# Nanobody variants against toxin RelG

The target was toxin RelG from Aminivibrio.

Target sequence: MSPTYSVSIKKDAVKAIAAFDRTYQRRIAEVLRTLASDPRPRGCAPLKGIPDTWRVRVGDIRIVYEINDSVLLVHVVRIAHRRDVCRKL

Starting nanobody, numbered sequentially along the chain: EVQLVESGGGLVQAGGSLGLSCSASGLDFFMNTMGWYRQAPGKQREFVARIDPSGNTDYADTVKGRFTISRDNAKNTVYLQMNSLKPEDTAVYYCSSEDLSRNRYWGQGTLVTVSS

Computed backbone of the complex, before any changes:
């Protein structure tokens, strides 16, 4: 039985989600829901040089998140189009 | 089907403490602003507290410093810890949820009675 992670979302990421249309909002929510039960799903990758930080994709959207296995936390740090992510984490 | 189910209501003496919880299903809890409202007999429902997806909180002036809202996204549960209770806090307490489209959902309510 896999533990369930708590998913929290940084303020700027909440704003980013709100700015997408409902179709993308729904797709992002589905991926984030999956992270609660499987924080390292197929297709995720670690961010180079940044500890405990991972990314997954939803179409052209990149979701950047941190995993803390000690407290079962997934913290969503950034959601943006692929091209826009590299400057702000 | 969205369901919000409050629990923890009851009778407590003035100056006492009580913790409420609200279990949510049928919604993307971690993306919703969760809140507590209350309605005393003969009065309109009034805002008590809210907590957004990033953990930022807001409180009615009448409860600041005495009440604490928190959330556990792994359990799809929002809590209201009520300390230093007064008879004026007597009301039915309702859990609320607001999604990004501003749809609002309500629980059935749980009665809190504060005796003097």
């Amino acid at each position: 039985m896999s533990p369930t992670y708590s998913v929290s979302i940084k303020k700027d990421a909440v704003k980013a989600i709100a700015a997408f249309d409902r179709t993308y909002q729904r797709r992002i929510a589905e991926v984030l829901r999956t992270l609660a039960s499987d924080p390292r799903p197929r297709g995720c990758a670690p961010l180079k040089g940044i500890p405990d930080t991972w990314r997954v994709r939803v179409g052209d959207i990149r979701i950047v998140y941190e995993i803390n296995d000690s407290v079962l936390l997934v913290h969503v740090v950034r959601i943006a189009h692929r091209r826009d992510v590299c400057r702000k984490l | 089907e969205v369901q919000l189910v409050e629990s923890g209501g009851g009778l407590v003496q003035a100056g006492g403490s009580l913790g409420l919880s609200c279990s949510a299903s049928g919604l993307d809890f971690f993306m919703n602003t969760m809140g507590w409202y209350r309605q005393a007999p003969g009065k309109q429902r009034e805002f008590v507290a809210r907590i957004d997806p990033s953990g930022n909180t807001d409180y009615a002036d009448t409860v600041k410093g005495r009440f604490t809202i928190s959330r556990d996204n792994a359990k799809n549960t929002v809590y209201l810890q009520m300390n230093s209770l007064k008879p004026e806090d007597t009301a039915v307490y309702y859990c609320s949820s607001e999604d990004l489209s501003r749809n609002r959902y309500w629980g059935q309510g749980t009665l809190v009675t504060v005796s003097s």

All structures and outcomes described here were computed, and none was verified experimentally.

## Variant 1: M31->L

The binder's M31, in CDR1, lay against I17 and A29 of the target. With leucine in its place, predicted affinity rose, and this variant became the running best. L31 kept the contact with A29 and touched I9 instead of I17. Leucine is about as large as methionine but less flexible, so it may have settled onto this nonpolar surface at a smaller entropic cost.

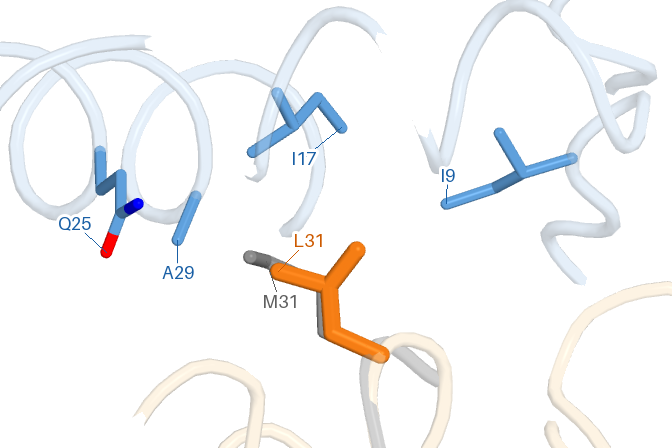
M31->L beside target I9, I17, Q25 and A29, with the old side chain in gray, the new one in orange and target residues in blue. These views use one predicted model apiece and draw its polar contacts as dashes; only those that persist from model to model count as bonds in the text.

## Variant 2: F30->Q + S54->D

In CDR1, F30 rested on the target's I9, L32 and R33. In CDR2, S54 hydrogen-bonded to the backbone of target I9 and K11 and also leaned on K11. Predicted affinity fell sharply, and the pair was dropped. The nanobody could not be placed with confidence, so there were no new contacts to read. A polar amide on a largely hydrophobic patch and a carboxylate beside the target backbone could each have been costly.

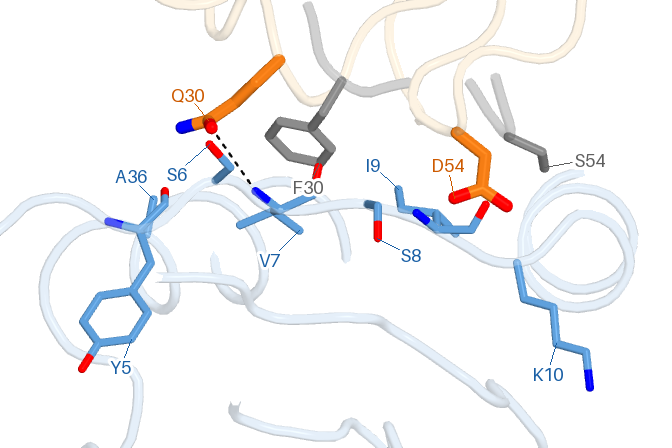
F30->Q + S54->D with target residues Y5 through K10 and A36.

## Variant 3: F30->I + S101->K

F30, still against target I9, L32 and R33, was replaced along with S101 of CDR3, which hydrogen-bonded to target R22. The modelled interaction got stronger, making this the running best.

I30 sat on the target's V7, A29 and L32, while K101 lay along R22 and hydrogen-bonded to the backbone of A18. The rest of CDR1 adjusted too: L31 exchanged I9 for I17 and Q25, and D28 gave up a salt bridge with R33 and came against R26. A compact aliphatic residue may have let the loop seat better, and lysine had the reach to find a backbone carbonyl, but their contributions could not be separated.

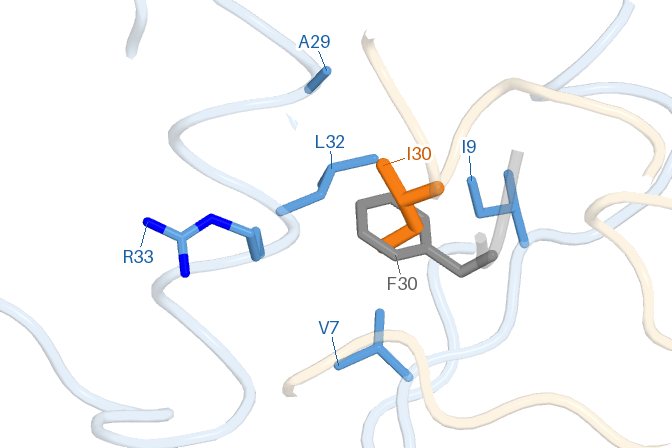
F30->I among target V7, I9, A29, L32 and R33.

## Variant 4: N32->V + S54->A

The binder's N32, in CDR1, had no persistent contact with the target, whereas S54 bonded to the backbone of target I9 and K11. Together the replacements were predicted to be strongly deleterious, and neither was kept. V32 also stayed off the target, and A54 only grazed S8, I9 and K11. The missing hydroxyl was the visible difference, but a valine at 32 could have disturbed the shape of CDR1 without touching the target at all.

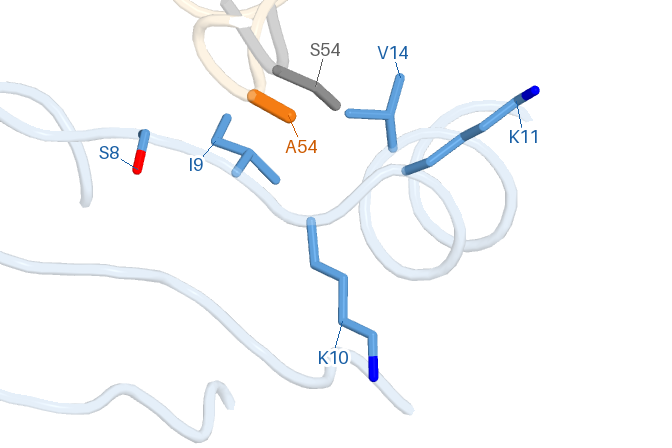
S54->A next to target S8, I9, K10, K11 and V14.

## Variant 5: D58->K

D58, in the binder's CDR2, had no regular partner on the target. Reversing its charge was predicted to be neutral, so the running best stood. K58 found no partner either, and the position was probably too far from the interface for its charge to matter much.

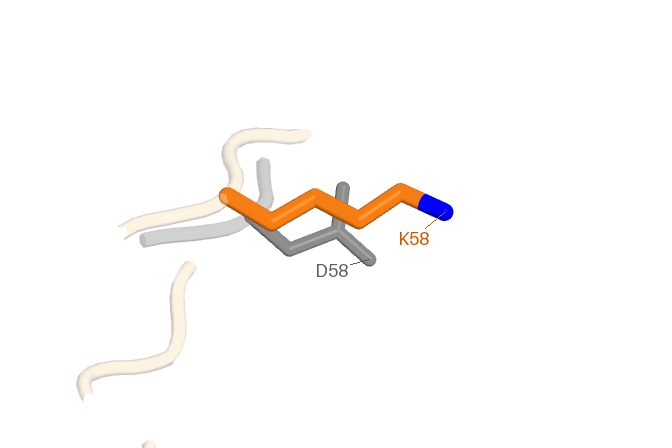
D58->K, with no target residue near enough to be drawn.

## Variant 6: S54->A + N56->D

S54, the binder's link to the backbone of target I9 and K11, was replaced with its CDR2 neighbor N56, which only brushed K11. Predicted affinity was essentially unchanged, and the pair was not adopted. A54 rested against K11, and D56 formed a salt bridge with it. The binder's I30 gained a contact with I9, while P53 lost its main-chain hydrogen bond to that residue. Gains and losses may have cancelled, or all may have been small, as exposed salt bridges often are.

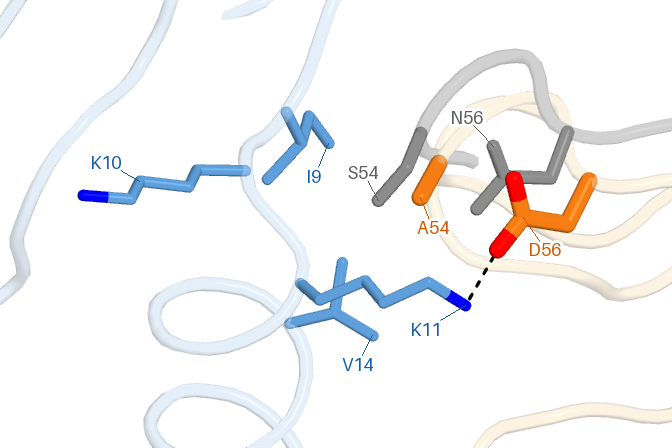
S54->A + N56->D facing target I9, K10, K11 and V14.

## Variant 7: D28->Y + I30->L

Both positions were in CDR1, where D28 touched target R26 and A29 and I30 touched V7, A29 and L32. Predicted affinity was much lower, and the running best was retained.

Y28 had the same neighbors as the aspartate, and L30 traded A29 for I9. The binder also lost the contact of L31 with Q25 and the main-chain bond from P53 to I9. A bulky ring or a differently branched side chain may have nudged the loop out of position, and removing an acid beside R26 may have added to the cost.

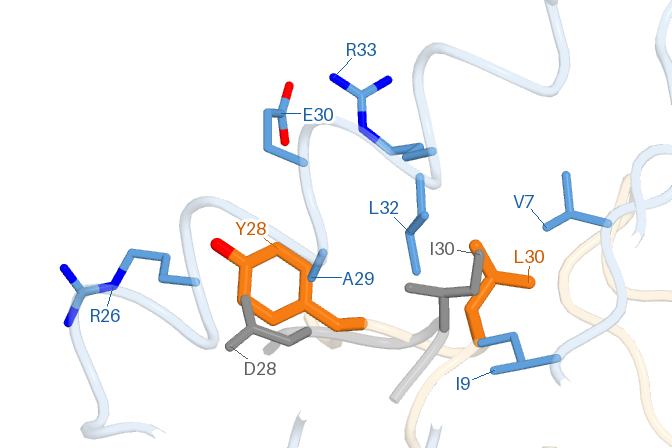
D28->Y + I30->L with target V7, I9, R26, A29, E30, L32 and R33.

## Variant 8: P53->R + S54->Y

The binder's P53 lay on target V14 and made a main-chain hydrogen bond with I9, next to the bonds from S54 to the I9 and K11 backbone. The modelled interaction got far weaker, and both replacements were discarded. No reliable binding geometry emerged. Two large side chains probably could not fit where CDR2 approached the target so closely, and arginine would also have brought positive charge near K11.

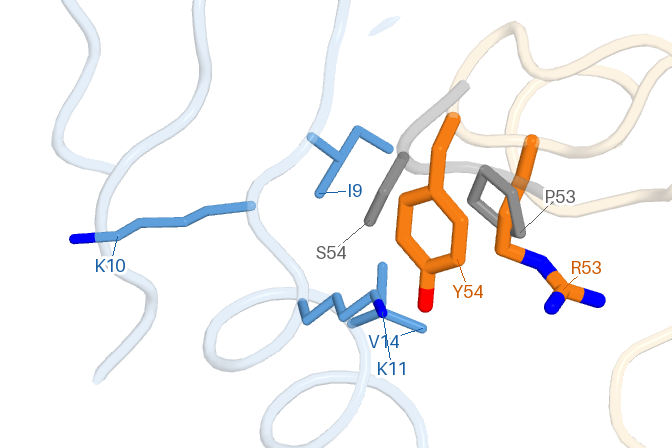
P53->R + S54->Y beside target I9, K10, K11 and V14.

## Variant 9: D58->K + N103->D

The binder's D58 was clear of the target, and N103, in CDR3, made only glancing contact with target R22. This combination was predicted to be beneficial and became the running best. D103 formed a salt bridge with R22, while K58 still touched nothing consistently. Since D58->K alone had made no difference on the same background, the gain most likely came from the acid at 103, which joined the binder's D99 in pairing with that arginine.

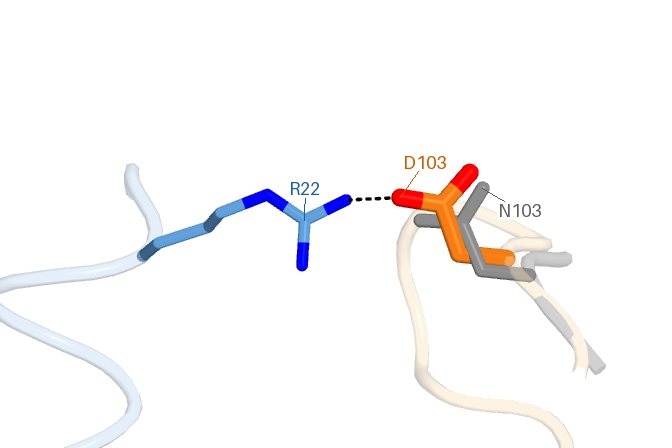
N103->D with target R22.

## Variant 10: S54->H + D99->N

S54 hydrogen-bonded to the backbone of target I9 and K11, and D99, in CDR3, was salt-bridged to target R22. Predicted affinity fell steeply, so the pair was set aside.

H54 merely leaned on K11, and N99 had no stable contact. Although I30 picked up I9, the binder's K101 lost both its contact with R22 and its hydrogen bonds to the backbone of A18 and F20. This suggested that the charge at 99 helped hold CDR3 in place, though the larger residue at 54 may have shared the blame.

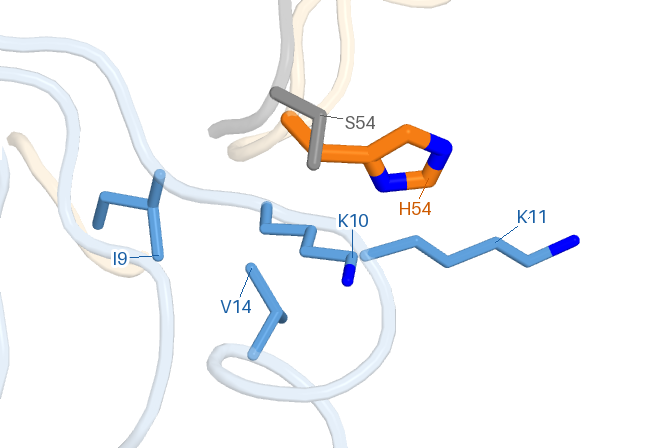
S54->H near target I9, K10, K11 and V14.

## Variant 11: E98->L + R102->G

Neither E98 nor R102, both in the binder's CDR3, engaged the target steadily. Replacing them left predicted affinity about where it was, and the running best did not change. L98 and G102 were equally uninvolved. Even in a loop that bound the target, side chains without a partner apparently tolerated drastic changes in chemistry.

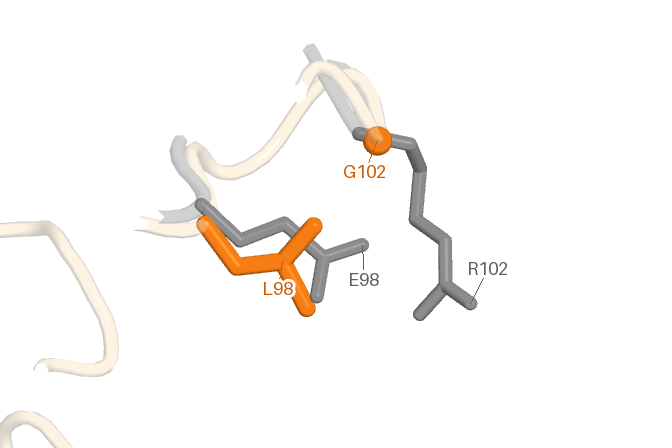
E98->L + R102->G, with no target residue within drawing distance.

## Variant 12: D28->Y + K101->R

The binder's D28 sat against target R26 and A29, while K101 ran along R22 and bonded to the backbone of A18 and F20. The pair was predicted to be highly deleterious and was not carried forward.

Y28 kept the same neighbors. R101 still touched R22, but it lacked the backbone bonds and put its positive charge close to that of the target arginine. The D99 salt bridge to R22 and the L31 contact with Q25 disappeared, while I30 gained I9. Arginine probably disrupted the arrangement around R22. However, both variants containing Y28 had now fared badly and lost the Q25 contact, so the tyrosine was also suspect.

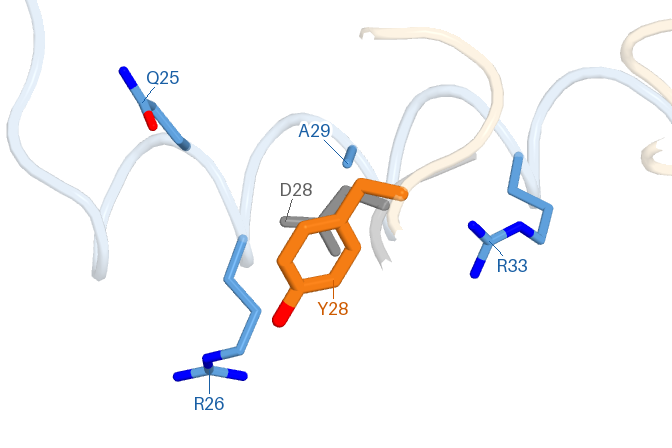
D28->Y alongside target Q25, R26, A29 and R33.

## Variant 13: S54->G + N56->I

In CDR2, S54 bonded to the backbone of target I9 and K11, and N56 was just within reach of K11. With these replacements the modelled interaction was much weaker, and the running best stayed. G54 only skimmed S8 and I9, and I56 had no lasting contact. The binder's P53 now touched I9, and framework residue A74 made a hydrogen bond to R33 through a backbone group, hinting at a shifted pose. Glycine may have loosened the turn, or isoleucine may have suited it poorly.

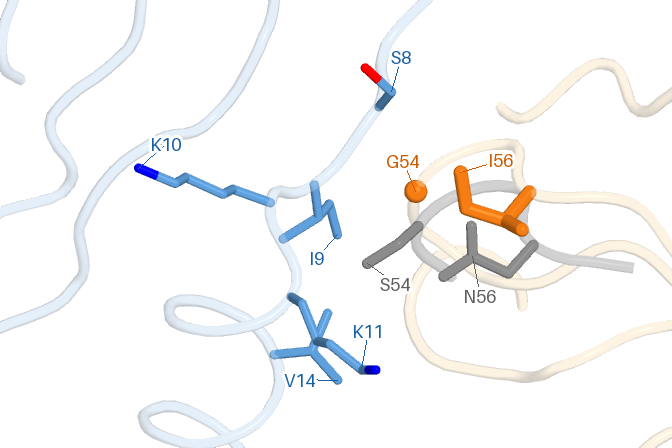
S54->G + N56->I with target S8, I9, K10, K11 and V14.

## Variant 14: D28->E + S54->A

The binder's D28, against target R26 and A29, was lengthened by one methylene, and S54 lost the hydroxyl that bonded to the I9 and K11 backbone. Predicted affinity was lower, and the pair was rejected. E28 kept both neighbors and added a salt bridge with R33, A54 lay against K11, and I30 gained I9. These contacts did not readily explain the decline, and an extra salt bridge was evidently no guarantee of improvement.

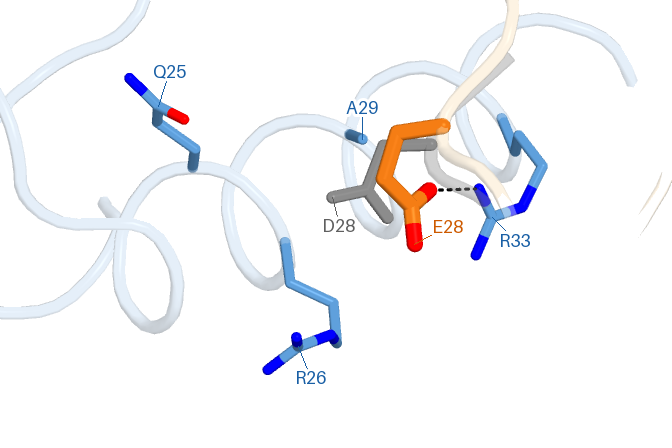
D28->E near target Q25, R26, A29 and R33.

## Variant 15: L31->A + P53->S

The binder's L31 covered target I17, Q25 and A29, and P53 covered V14. Predicted affinity fell a long way, and neither replacement was retained. The variant had no trustworthy docked position. Both changes removed nonpolar surface from the interface, and serine also gave up proline's rigidity, so either or both could have been responsible.

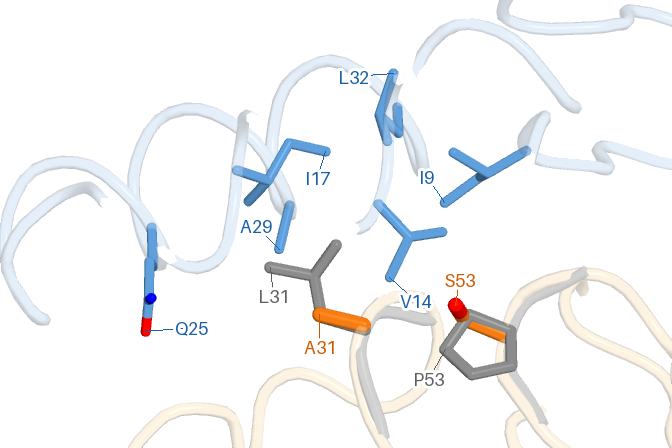
L31->A + P53->S, superimposed on the earlier design's pose, with target I9, V14, I17, Q25, A29 and L32.

## Variant 16: S54->A

Here the binder's S54, with its hydrogen bonds to the backbone of target I9 and K11, was replaced alone. The change was predicted to be neutral, and the running best kept its serine. A54 rested against K11 without those bonds, so the hydroxyl appeared dispensable. In hindsight, this pointed to N32->V in variant 4 and D28->E in variant 14 as the likelier causes of those losses.

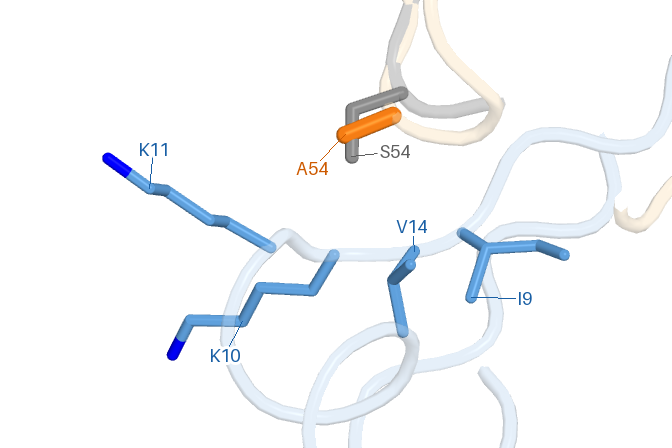
S54->A beside target I9, K10, K11 and V14.

## The resulting design

The best design overall was variant 9, carrying F30->I + M31->L + D58->K + S101->K + N103->D. Its predicted affinity was far higher than that of the starting nanobody, and its interface was modelled with moderate confidence.

Final sequence: EVQLVESGGGLVQAGGSLGLSCSASGLDFILNTMGWYRQAPGKQREFVARIDPSGNTKYADTVKGRFTISRDNAKNTVYLQMNSLKPEDTAVYYCSSEDLKRDRYWGQGTLVTVSS

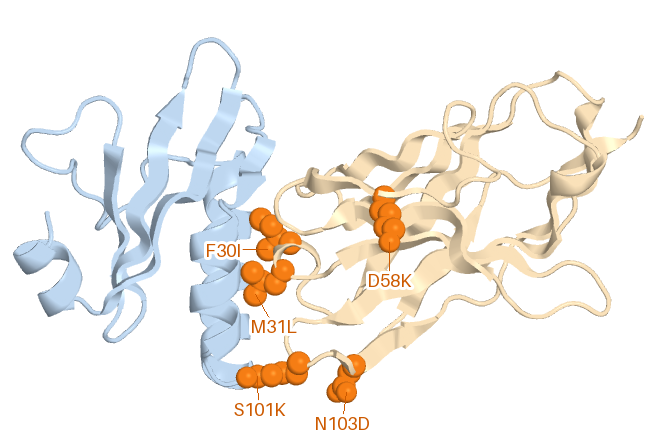
The whole final complex, with the target in pale blue, the binder in pale orange and side chains that differ from the start as orange spheres.

## What RelG wanted from a binder

The predictions favored medium-sized aliphatic residues in CDR1: I30 on the target's V7, A29 and L32, and L31 on I17, Q25 and A29. The binder's P53 on V14 and L100 on I17, A18 and Q25 extended this largely nonpolar contact, and framework N73 bonded to the backbone of the strand residue V7, although L100 and N73 were never varied.

Around target R22, the models favored acids at binder positions 99 and 103, with a lysine at 101 reaching the backbone of A18 and F20. At 54 a small residue was preferred, with serine and alanine about equal. Positions 58, 98 and 102 accepted the replacements tried.

The predictions argued against lengthening or enlarging D28, making 30 polar, trimming L31, replacing N32 or P53, putting bulk at 54, neutralizing D99 and using arginine at 101. These warnings came from paired replacements, so each was less certain than the outcome of its pair.